An antibody Fv against a Halobacterium jilantaiense DUF7344 protein

The starting design is an antibody Fv that sits across a loop and neighboring helices of its target, a DUF7344 domain-containing protein from Halobacterium jilantaiense.

Target sequence: MKLVVCVLKYRMDDTLFTALADENRRRLLTLLATASDGDPPVRVPEDLLVSTPTSPETAVRLHHVHLPKLAAMGYVEWDPDSGTVRRGPAFEDLLPLLTVIHEHETAAGD

Starting design: VH: QVQLVQSGAEVKKPGASVKVSCKASGYTFTSHNIHWVRQAPGQGLEYMGWINPKFNVANYAQKFQGRVTMTRDTSISTVYMEVRRLRSDDTAVYYCATLSDSMRVWGQGTLVTVSS VL: DIVMTQSPSSLSASVGDRVTITCRASQNINDALHWYQHEPGKAPKLLIYAASNLEGGVTSRFSGSGSGTDFTLTISTLQPEDFATYYCLQSDYRPRTFGGGTKVDIK

Modelled complex:
Amino acid sequence: MKLVVCVLKYRMDDTLFTALADENRRRLLTLLATASDGDPPVRVPEDLLVSTPTSPETAVRLHHVHLPKLAAMGYVEWDPDSGTVRRGPAFEDLLPLLTVIHEHETAAGD
Amino acid sequence: QVQLVQSGAEVKKPGASVKVSCKASGYTFTSHNIHWVRQAPGQGLEYMGWINPKFNVANYAQKFQGRVTMTRDTSISTVYMEVRRLRSDDTAVYYCATLSDSMRVWGQGTLVTVSS
Amino acid sequence: DIVMTQSPSSLSASVGDRVTITCRASQNINDALHWYQHEPGKAPKLLIYAASNLEGGVTSRFSGSGSGTDFTLTISTLQPEDFATYYCLQSDYRPRTFGGGTKVDIK
Repeated sequence: MKLVVCVLKYRMDDTLFTALADENRRRLLTLLATASDGDPPVRVPEDLLVSTPTSPETAVRLHHVHLPKLAAMGYVEWDPDSGTVRRGPAFEDLLPLLTVIHEHETAAGD
Repeated sequence: QVQLVQSGAEVKKPGASVKVSCKASGYTFTSHNIHWVRQAPGQGLEYMGWINPKFNVANYAQKFQGRVTMTRDTSISTVYMEVRRLRSDDTAVYYCATLSDSMRVWGQGTLVTVSS
Repeated sequence: DIVMTQSPSSLSASVGDRVTITCRASQNINDALHWYQHEPGKAPKLLIYAASNLEGGVTSRFSGSGSGTDFTLTISTLQPEDFATYYCLQSDYRPRTFGGGTKVDIK
């Protein structure tokens, strides 16, 4: 049912579905979505490793593939020199679909 | 007025579990993370982790990973923190706190005593 | 984890004294340092957020300063109600970590 609601959102940008198609991009975006106001920027890979073990290969792909992709789409602001990531100007567009996918993956852990 | 009200004191035996509740009021429940902090007798404050009520996602300090579970019920604006496989050194006052990374509002605390 | 070294661990002072408490971070935490007052039997109370900003409703006798690794909480004129333990908290690195606390006893 919740996936059907997301499919009914007309004019959903293909970039939105592309951004959310990868598990590691969803982990990063969920961490950004759950950060409170006033929280520091997310440090990649350090902040992802704390919550779930991440393979060295995944950390390399985060840096060389996932973060450049999300930054180019406007979903994140990434400083590769400091390794910090913030929400980008388009980040709010992700939230409805990201929420539904997350609830599906956790079997609605309400 | 923002308020966090916690469940009452508990006495448990080693090996048991405890689940402390924290009911929020006076703000939009899903807008802010809920943090958990404890203080063992004669010791300082120890940060445990947080839960995001909108996504039902929690993040735990490494010491607590695997033994602590945080959940919530949005219908009653309540978060829960469960500690499993209790040990005597889990005896502490447990606090919930909210409203930003500076933890502006705190619950009254819940004493959990673990005794053989 | 970031280690927060708080000094002194305890002190005794008279009403009217100027009291200074320090926290040192094991690495640069910018200004993401917060100060709390904790009385036994009560919840902790936020005093200062982001190193130097006074929380609303907190008396201006409290002030905070510092950035990077060295931070200070100052009580300009100690009052009887300031008998408590004081904690710093860093929030720049996950997980958040507290200092060890400073107990202030009033003579």

Binder residues are marked heavy or light, and numbering runs sequentially along each chain instead of following an antibody scheme. Heavy W50, N52, F55 and V57 in CDR-H2 lie against the helical surface around target T34. Heavy CDR-H3 meets the target loop at G38 and D39, and light CDR-L3 follows the target from D39 to D47. Every structure and binding outcome here is computed, not measured.

Each step mutates the baseline, the best design so far.

1. Heavy N33 hydrogen-bonds to target S36 and the T34 backbone, and heavy F55 rests on target A33, T34, T99 and H102. Light R94 forms a salt bridge with target D47 and hydrogen-bonds to the backbone of P40 and P41. Would heavy N33K + heavy F55T + light R94L hurt how this binder sticks to the target? Yes, it's predicted to hurt badly. The variant has no reliable placement, plausibly because polar bonds and aromatic packing are stripped away together.

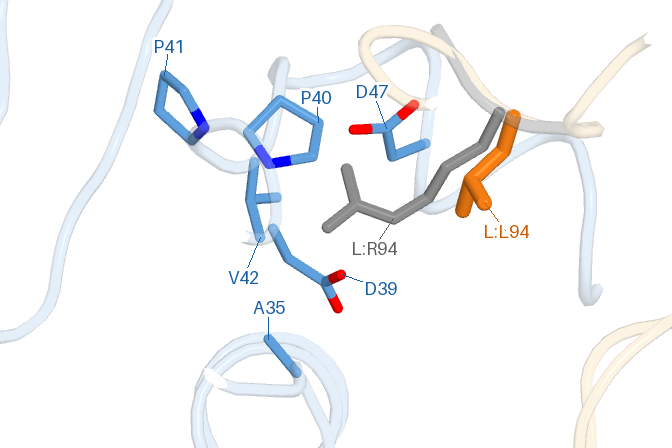
Light R94L is overlaid on the baseline pose near target P40, P41 and D47, with the old side chain gray, the new one orange and target residues blue. Each close-up shows one of several predicted models, with close polar atoms joined by dashes; only those that persist from model to model count as bonds in the text.

2. In CDR-L3, light S91 only grazes target P40, while light R94 holds D47. Would light S91W + light R94Y make binding worse or better? Much worse, by prediction. Where the rings would sit is uncertain, but tyrosine cannot replace arginine's charge, and tryptophan may crowd the target loop.

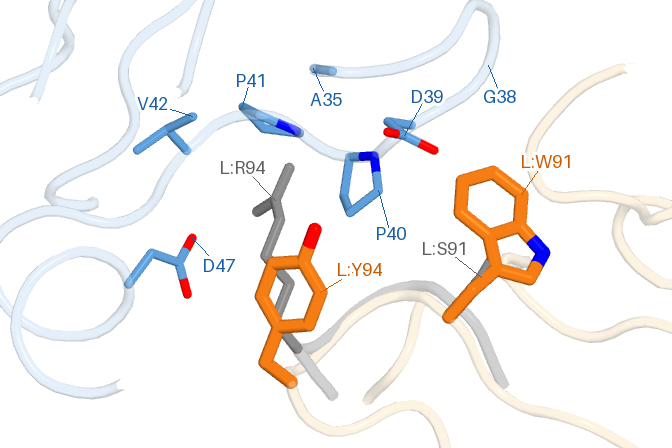
Light S91W + light R94Y is overlaid on the baseline pose near target D39, P40 and D47.

3. Heavy H32 in CDR-H1 makes no lasting contact, heavy N52 leans on target T34, and light R94 pairs with target D47. Does the heavy H32N + heavy N52S + light R94Y variant lose affinity? Yes, a large loss is predicted. No clear binding geometry emerges. The missing arginine is a likely cause, and serine may also cover T34 less well.

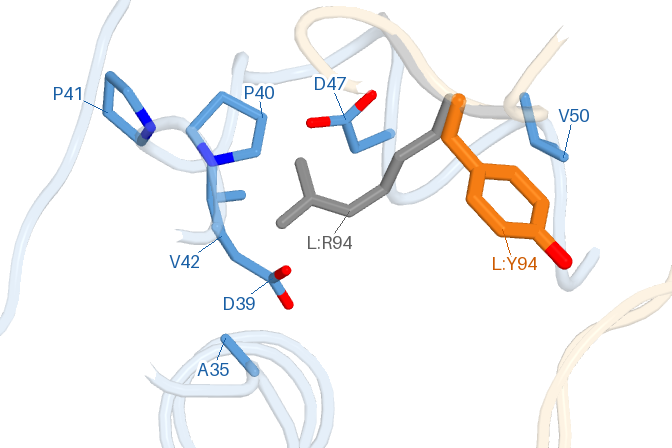
Light R94Y is placed on the baseline pose beside target P40, D47 and V50.

4. Heavy D101 lies against target G38 and the like-charged D39, light E55 in CDR-L2 has no regular partner, and light R94 bridges to target D47. Does binding survive heavy D101R + light E55Q + light R94Y intact? No, it is expected to weaken. The pose is unresolved, though relieving repulsion from D39 could partly offset the lost salt bridge.

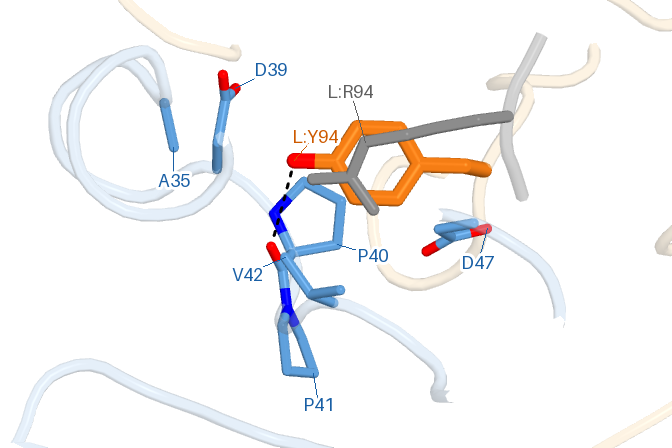
Light R94Y appears with target P40, P41 and D47.

5. With heavy D101 beside target D39 and light R94 on target D47, would heavy D101L + light R94L hurt binding? Yes, it's predicted to hurt. The leucines cannot be placed with confidence. As in step 4, removing the acid may soften the loss, but a hydrocarbon side chain cannot supply arginine's polar bonds.

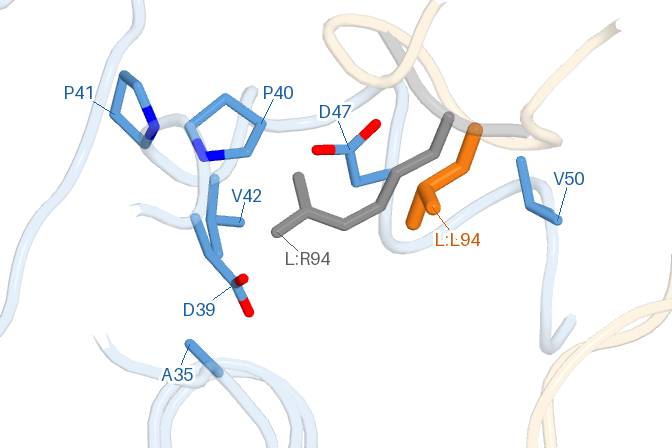
Light R94L appears among target P40, D47 and V50.

6. Heavy N33 bonds to target T34 and S36, while light D92 and light R94 form salt bridges with target R43 and D47, respectively. Would heavy N33S + light D92Q + light R94S make binding worse or better? Far worse, in the model. No dependable pose is found, probably because neutral side chains no longer complement those target charges.

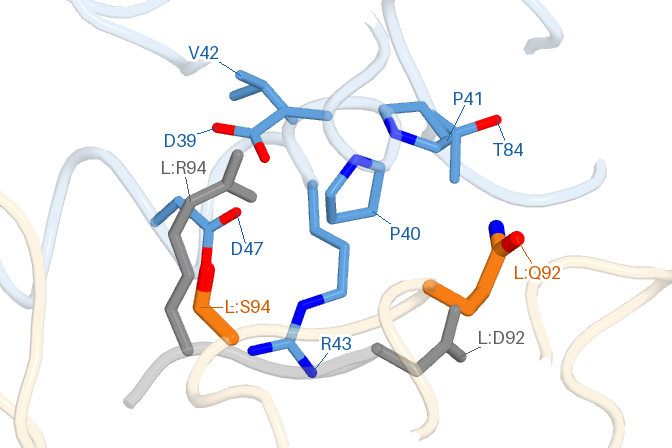
Light D92Q + light R94S is shown with target P40, R43 and D47.

7. Heavy F55 covers the target helices, light Y93 rests against target R43, and light R96 pairs with target D39. Does the heavy F55T + light Y93D + light R96K variant lose affinity? Yes, predicted affinity falls sharply. Its contacts are uncertain. Losing the rings may cost packing, and lysine may not reach D39 as arginine does.

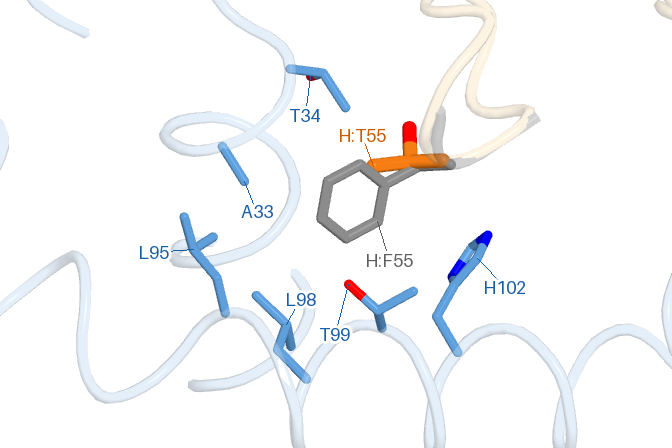
Heavy F55T is overlaid on the baseline pose near target A33, T34, T99 and H102.

8. Heavy F55 fits against target A33, T34, T99 and H102, and light Y93 lies along target R43. Does binding survive heavy F55W + light Y93L intact? No, it is predicted to weaken greatly, leaving no trustworthy pose. Hydrophobicity alone seems insufficient: tryptophan may be too bulky, or leucine a poor substitute for a flat ring against arginine.

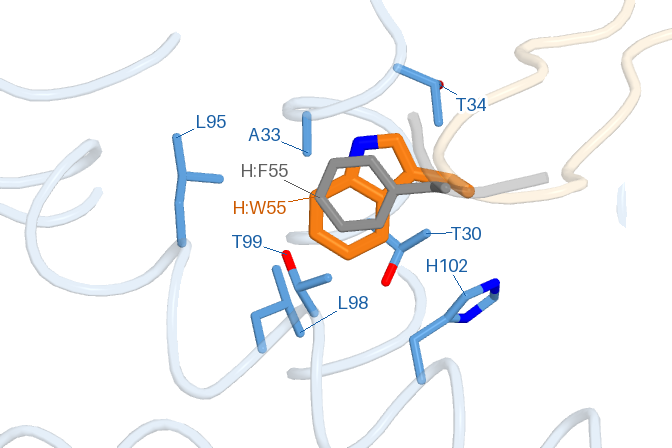
Heavy F55W is shown with target A33, T34, T99 and H102.

9. Heavy H32 has no stable contact, whereas light R94 engages target P40, P41 and D47. Would heavy H32F + light R94K hurt how the binder sticks? Yes, it's predicted to hurt severely. The complex is poorly defined even though lysine keeps the charge. Arginine's branched hydrogen-bonding tip may matter, although heavy H32F could share the blame.

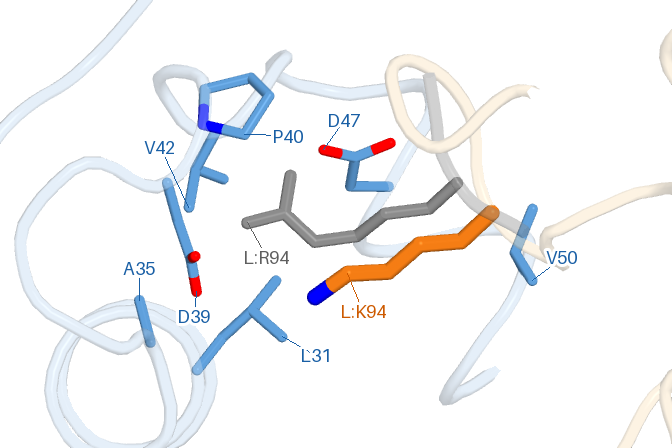
Light R94K appears beside target D39, P40 and D47.

10. Heavy H32 has no consistent target partner, and heavy D101 touches target G38 and D39, acid beside acid. Would heavy H32Y + heavy D101Y make binding worse or better? Better, by prediction, and both mutations enter the baseline. Heavy Y101 rests on target G38, while heavy Y32 still makes no lasting contact. Relief of charge repulsion is a likely reason, though neither mutation is tested alone.

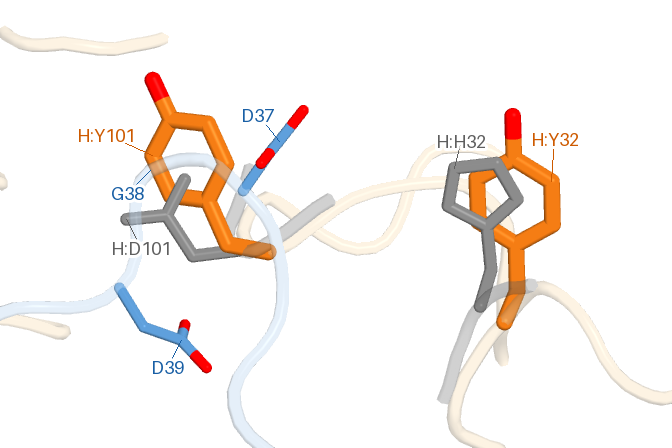
Heavy H32Y + heavy D101Y is shown with target D37, G38 and D39.

11. Heavy F55 now touches target A33, T34 and T99, and its backbone hydrogen-bonds to H102. Light D31, in CDR-L1, and light E55 have no regular contacts. Does the heavy F55Y + light D31N + light E55Q variant lose affinity? Yes, a loss is predicted. Heavy Y55 keeps the packing and heavy V57 gains contact with target T34, but the bond to H102 disappears, which may explain the decline.

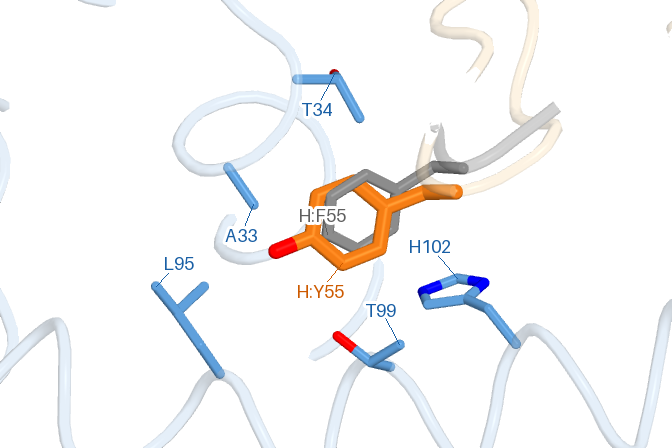
Heavy F55Y appears with target A33, T34, T99 and H102.

12. Heavy N52 and heavy F55 both touch target T34, and light Y93 meets target R43. Does binding survive heavy N52S + heavy F55Y + light Y93S intact? No, modeled binding weakens drastically. No convincing arrangement emerges, perhaps because the small serines leave gaps on both the heavy and light sides.

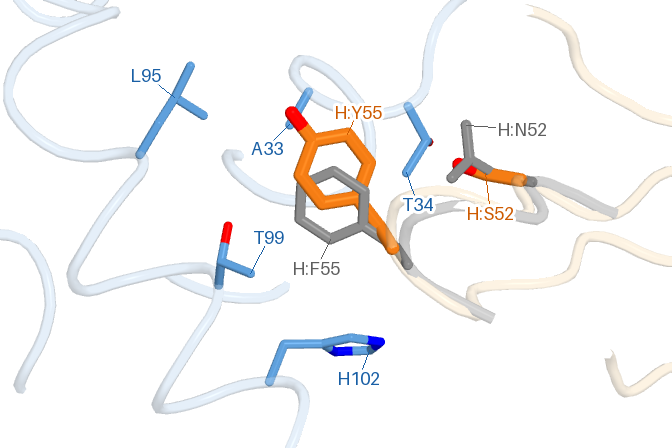
Heavy N52S + heavy F55Y is shown near target A33, T34 and H102.

13. Heavy F55 bonds through its backbone to target H102, while light E55 lacks a steady partner. Would heavy F55Y + light E55Q hurt binding? Yes, it's predicted to hurt. The contacts shift as in step 11, including the lost H102 bond, so the decline does not require light D31N. The effects of the other two mutations cannot be separated.

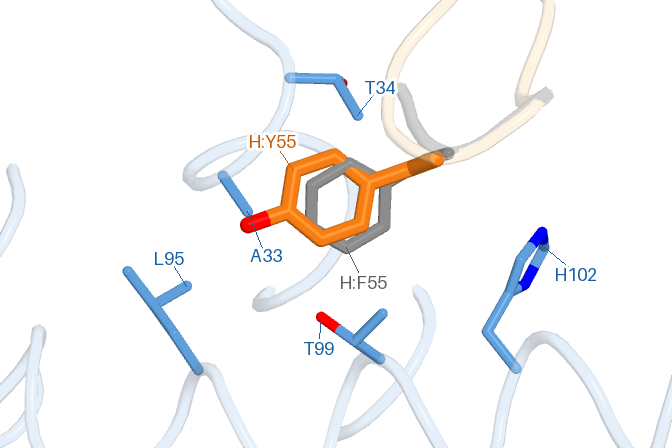
Heavy F55Y is drawn beside target A33, T34, T99 and H102.

14. Heavy F55 sits on target A33, T34 and T99 and bonds to H102. Neither heavy M103, in CDR-H3, nor light D31 regularly touches the target. Would heavy F55Y + heavy M103V + light D31N make binding worse or better? Better, the model says, and all three join the baseline. Heavy Y55 keeps the H102 bond and trades packing on T34 for H102. Heavy Y101 adds packing and a backbone hydrogen bond to target D37, and light R94 settles against target P40. Valine may reshape CDR-H3 indirectly, but this variant also differs from step 11 in keeping light E55, so the credit is uncertain.

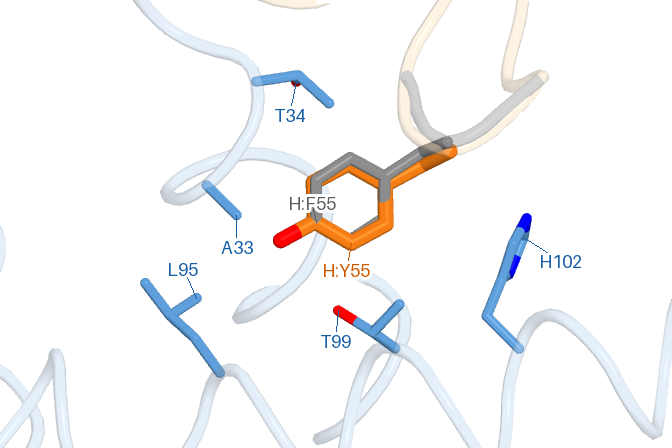
Heavy F55Y is shown among target A33, T34, T99 and H102.

15. Light Y93 lies on target R43, and light R94 holds target P40, P41 and D47. Does the light Y93E + light R94M variant lose affinity? Yes, the computed loss is large, and the pose is unreliable. Methionine has length without arginine's polar tip, and any attraction between glutamate and R43 apparently fails to compensate.

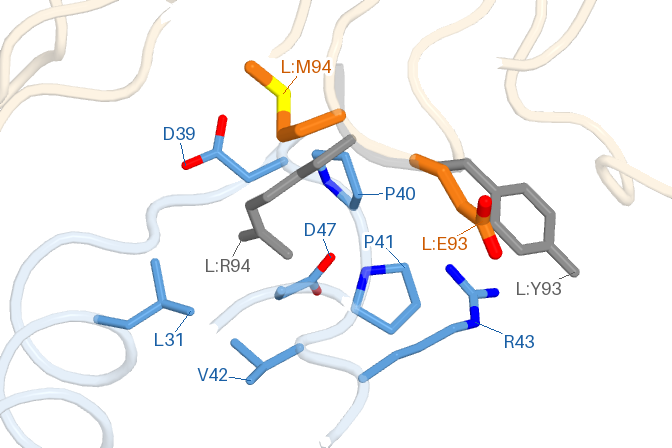
Light Y93E + light R94M is overlaid on the baseline pose near target P40, R43 and D47.

16. Heavy Y55 contacts target A33, T99 and H102, heavy Y101 meets target D37 and G38, and light R94 bridges to target D47. Does binding survive heavy Y55F + heavy Y101S + light R94S intact? No, it is expected to weaken. Heavy F55 keeps those helix contacts and adds T34, but heavy S101 only brushes D37, light S94 scarcely reaches P40 and D47, and heavy V57 leaves target T30. The short serines are the likelier cause.

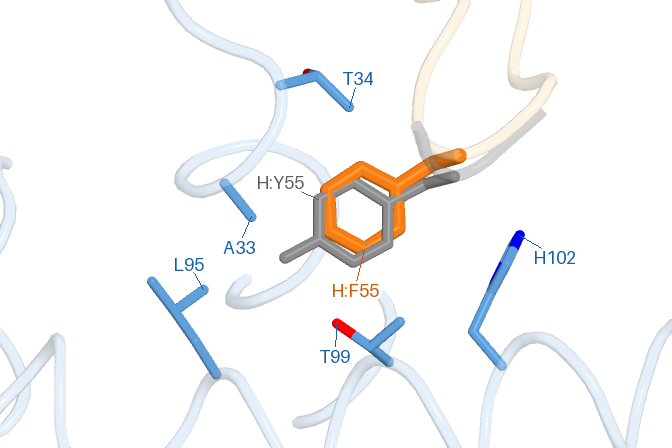
Heavy Y55F appears with target A33, T34, T99 and H102.

17. Heavy Y55 rests on the target helices, while light D92 and light Y93 share target R43. Would heavy Y55D + light D92E + light Y93E make binding worse or better? Far worse, by prediction. Its placement is uncertain, but swapping rings for acids probably sacrifices packing and adds negative charge near an already acidic site.

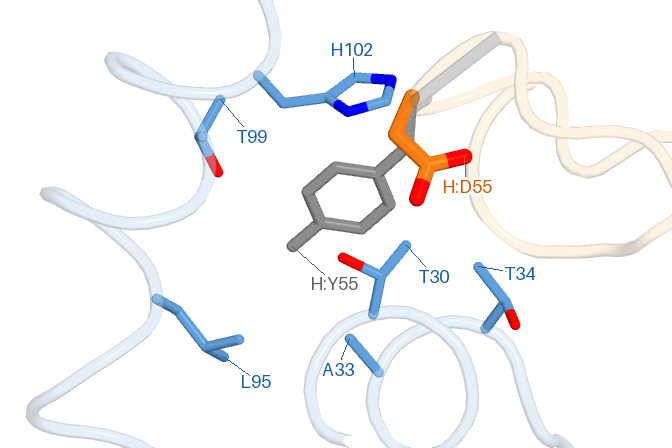
Heavy Y55D is placed on the baseline pose near target A33, T99 and H102.

The best design comes from step 14 and carries heavy H32Y + heavy F55Y + heavy D101Y + heavy M103V + light D31N. It is predicted to bind far better than the start, with moderate confidence in the modeled interface.

Final design: VH: QVQLVQSGAEVKKPGASVKVSCKASGYTFTSYNIHWVRQAPGQGLEYMGWINPKYNVANYAQKFQGRVTMTRDTSISTVYMEVRRLRSDDTAVYYCATLSYSVRVWGQGTLVTVSS VL: DIVMTQSPSSLSASVGDRVTITCRASQNINNALHWYQHEPGKAPKLLIYAASNLEGGVTSRFSGSGSGTDFTLTISTLQPEDFATYYCLQSDYRPRTFGGGTKVDIK

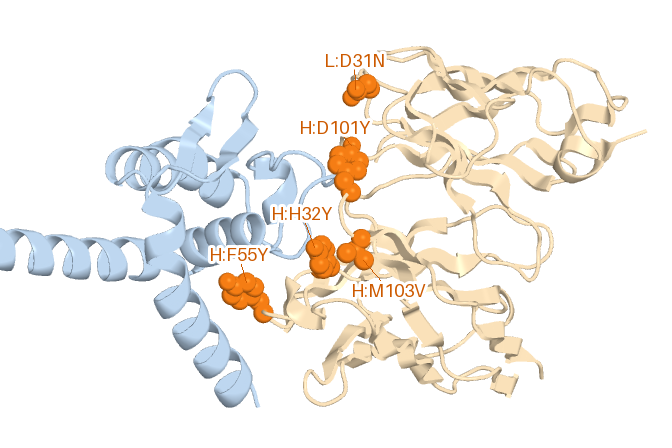
The whole final complex shows the target in pale blue and the binder in pale orange, with side chains that differ from the start as orange spheres.

What does this target want from a binder? The predictions favor a CDR-L3 with complementary charges: light R94 for target D47 and the nearby backbone, light D92 for target R43, and light R96 for target D39, plus the ring of light Y93 against R43. Every variant replacing light R94 or Y93 fares worse, though always alongside other mutations.

On the helices, they favor phenylalanine or tyrosine at heavy 55, with its backbone bonded to target H102 and support from heavy N33, W50, N52 and V57. Tyrosine there is not shown to help by itself. At the acidic target loop, they favor a neutral tyrosine at heavy 101, with heavy S102 also hydrogen-bonding to target D37. They argue against an acid at heavy 101, small or oversized side chains at heavy 55, and any tested substitute for light R94, even lysine.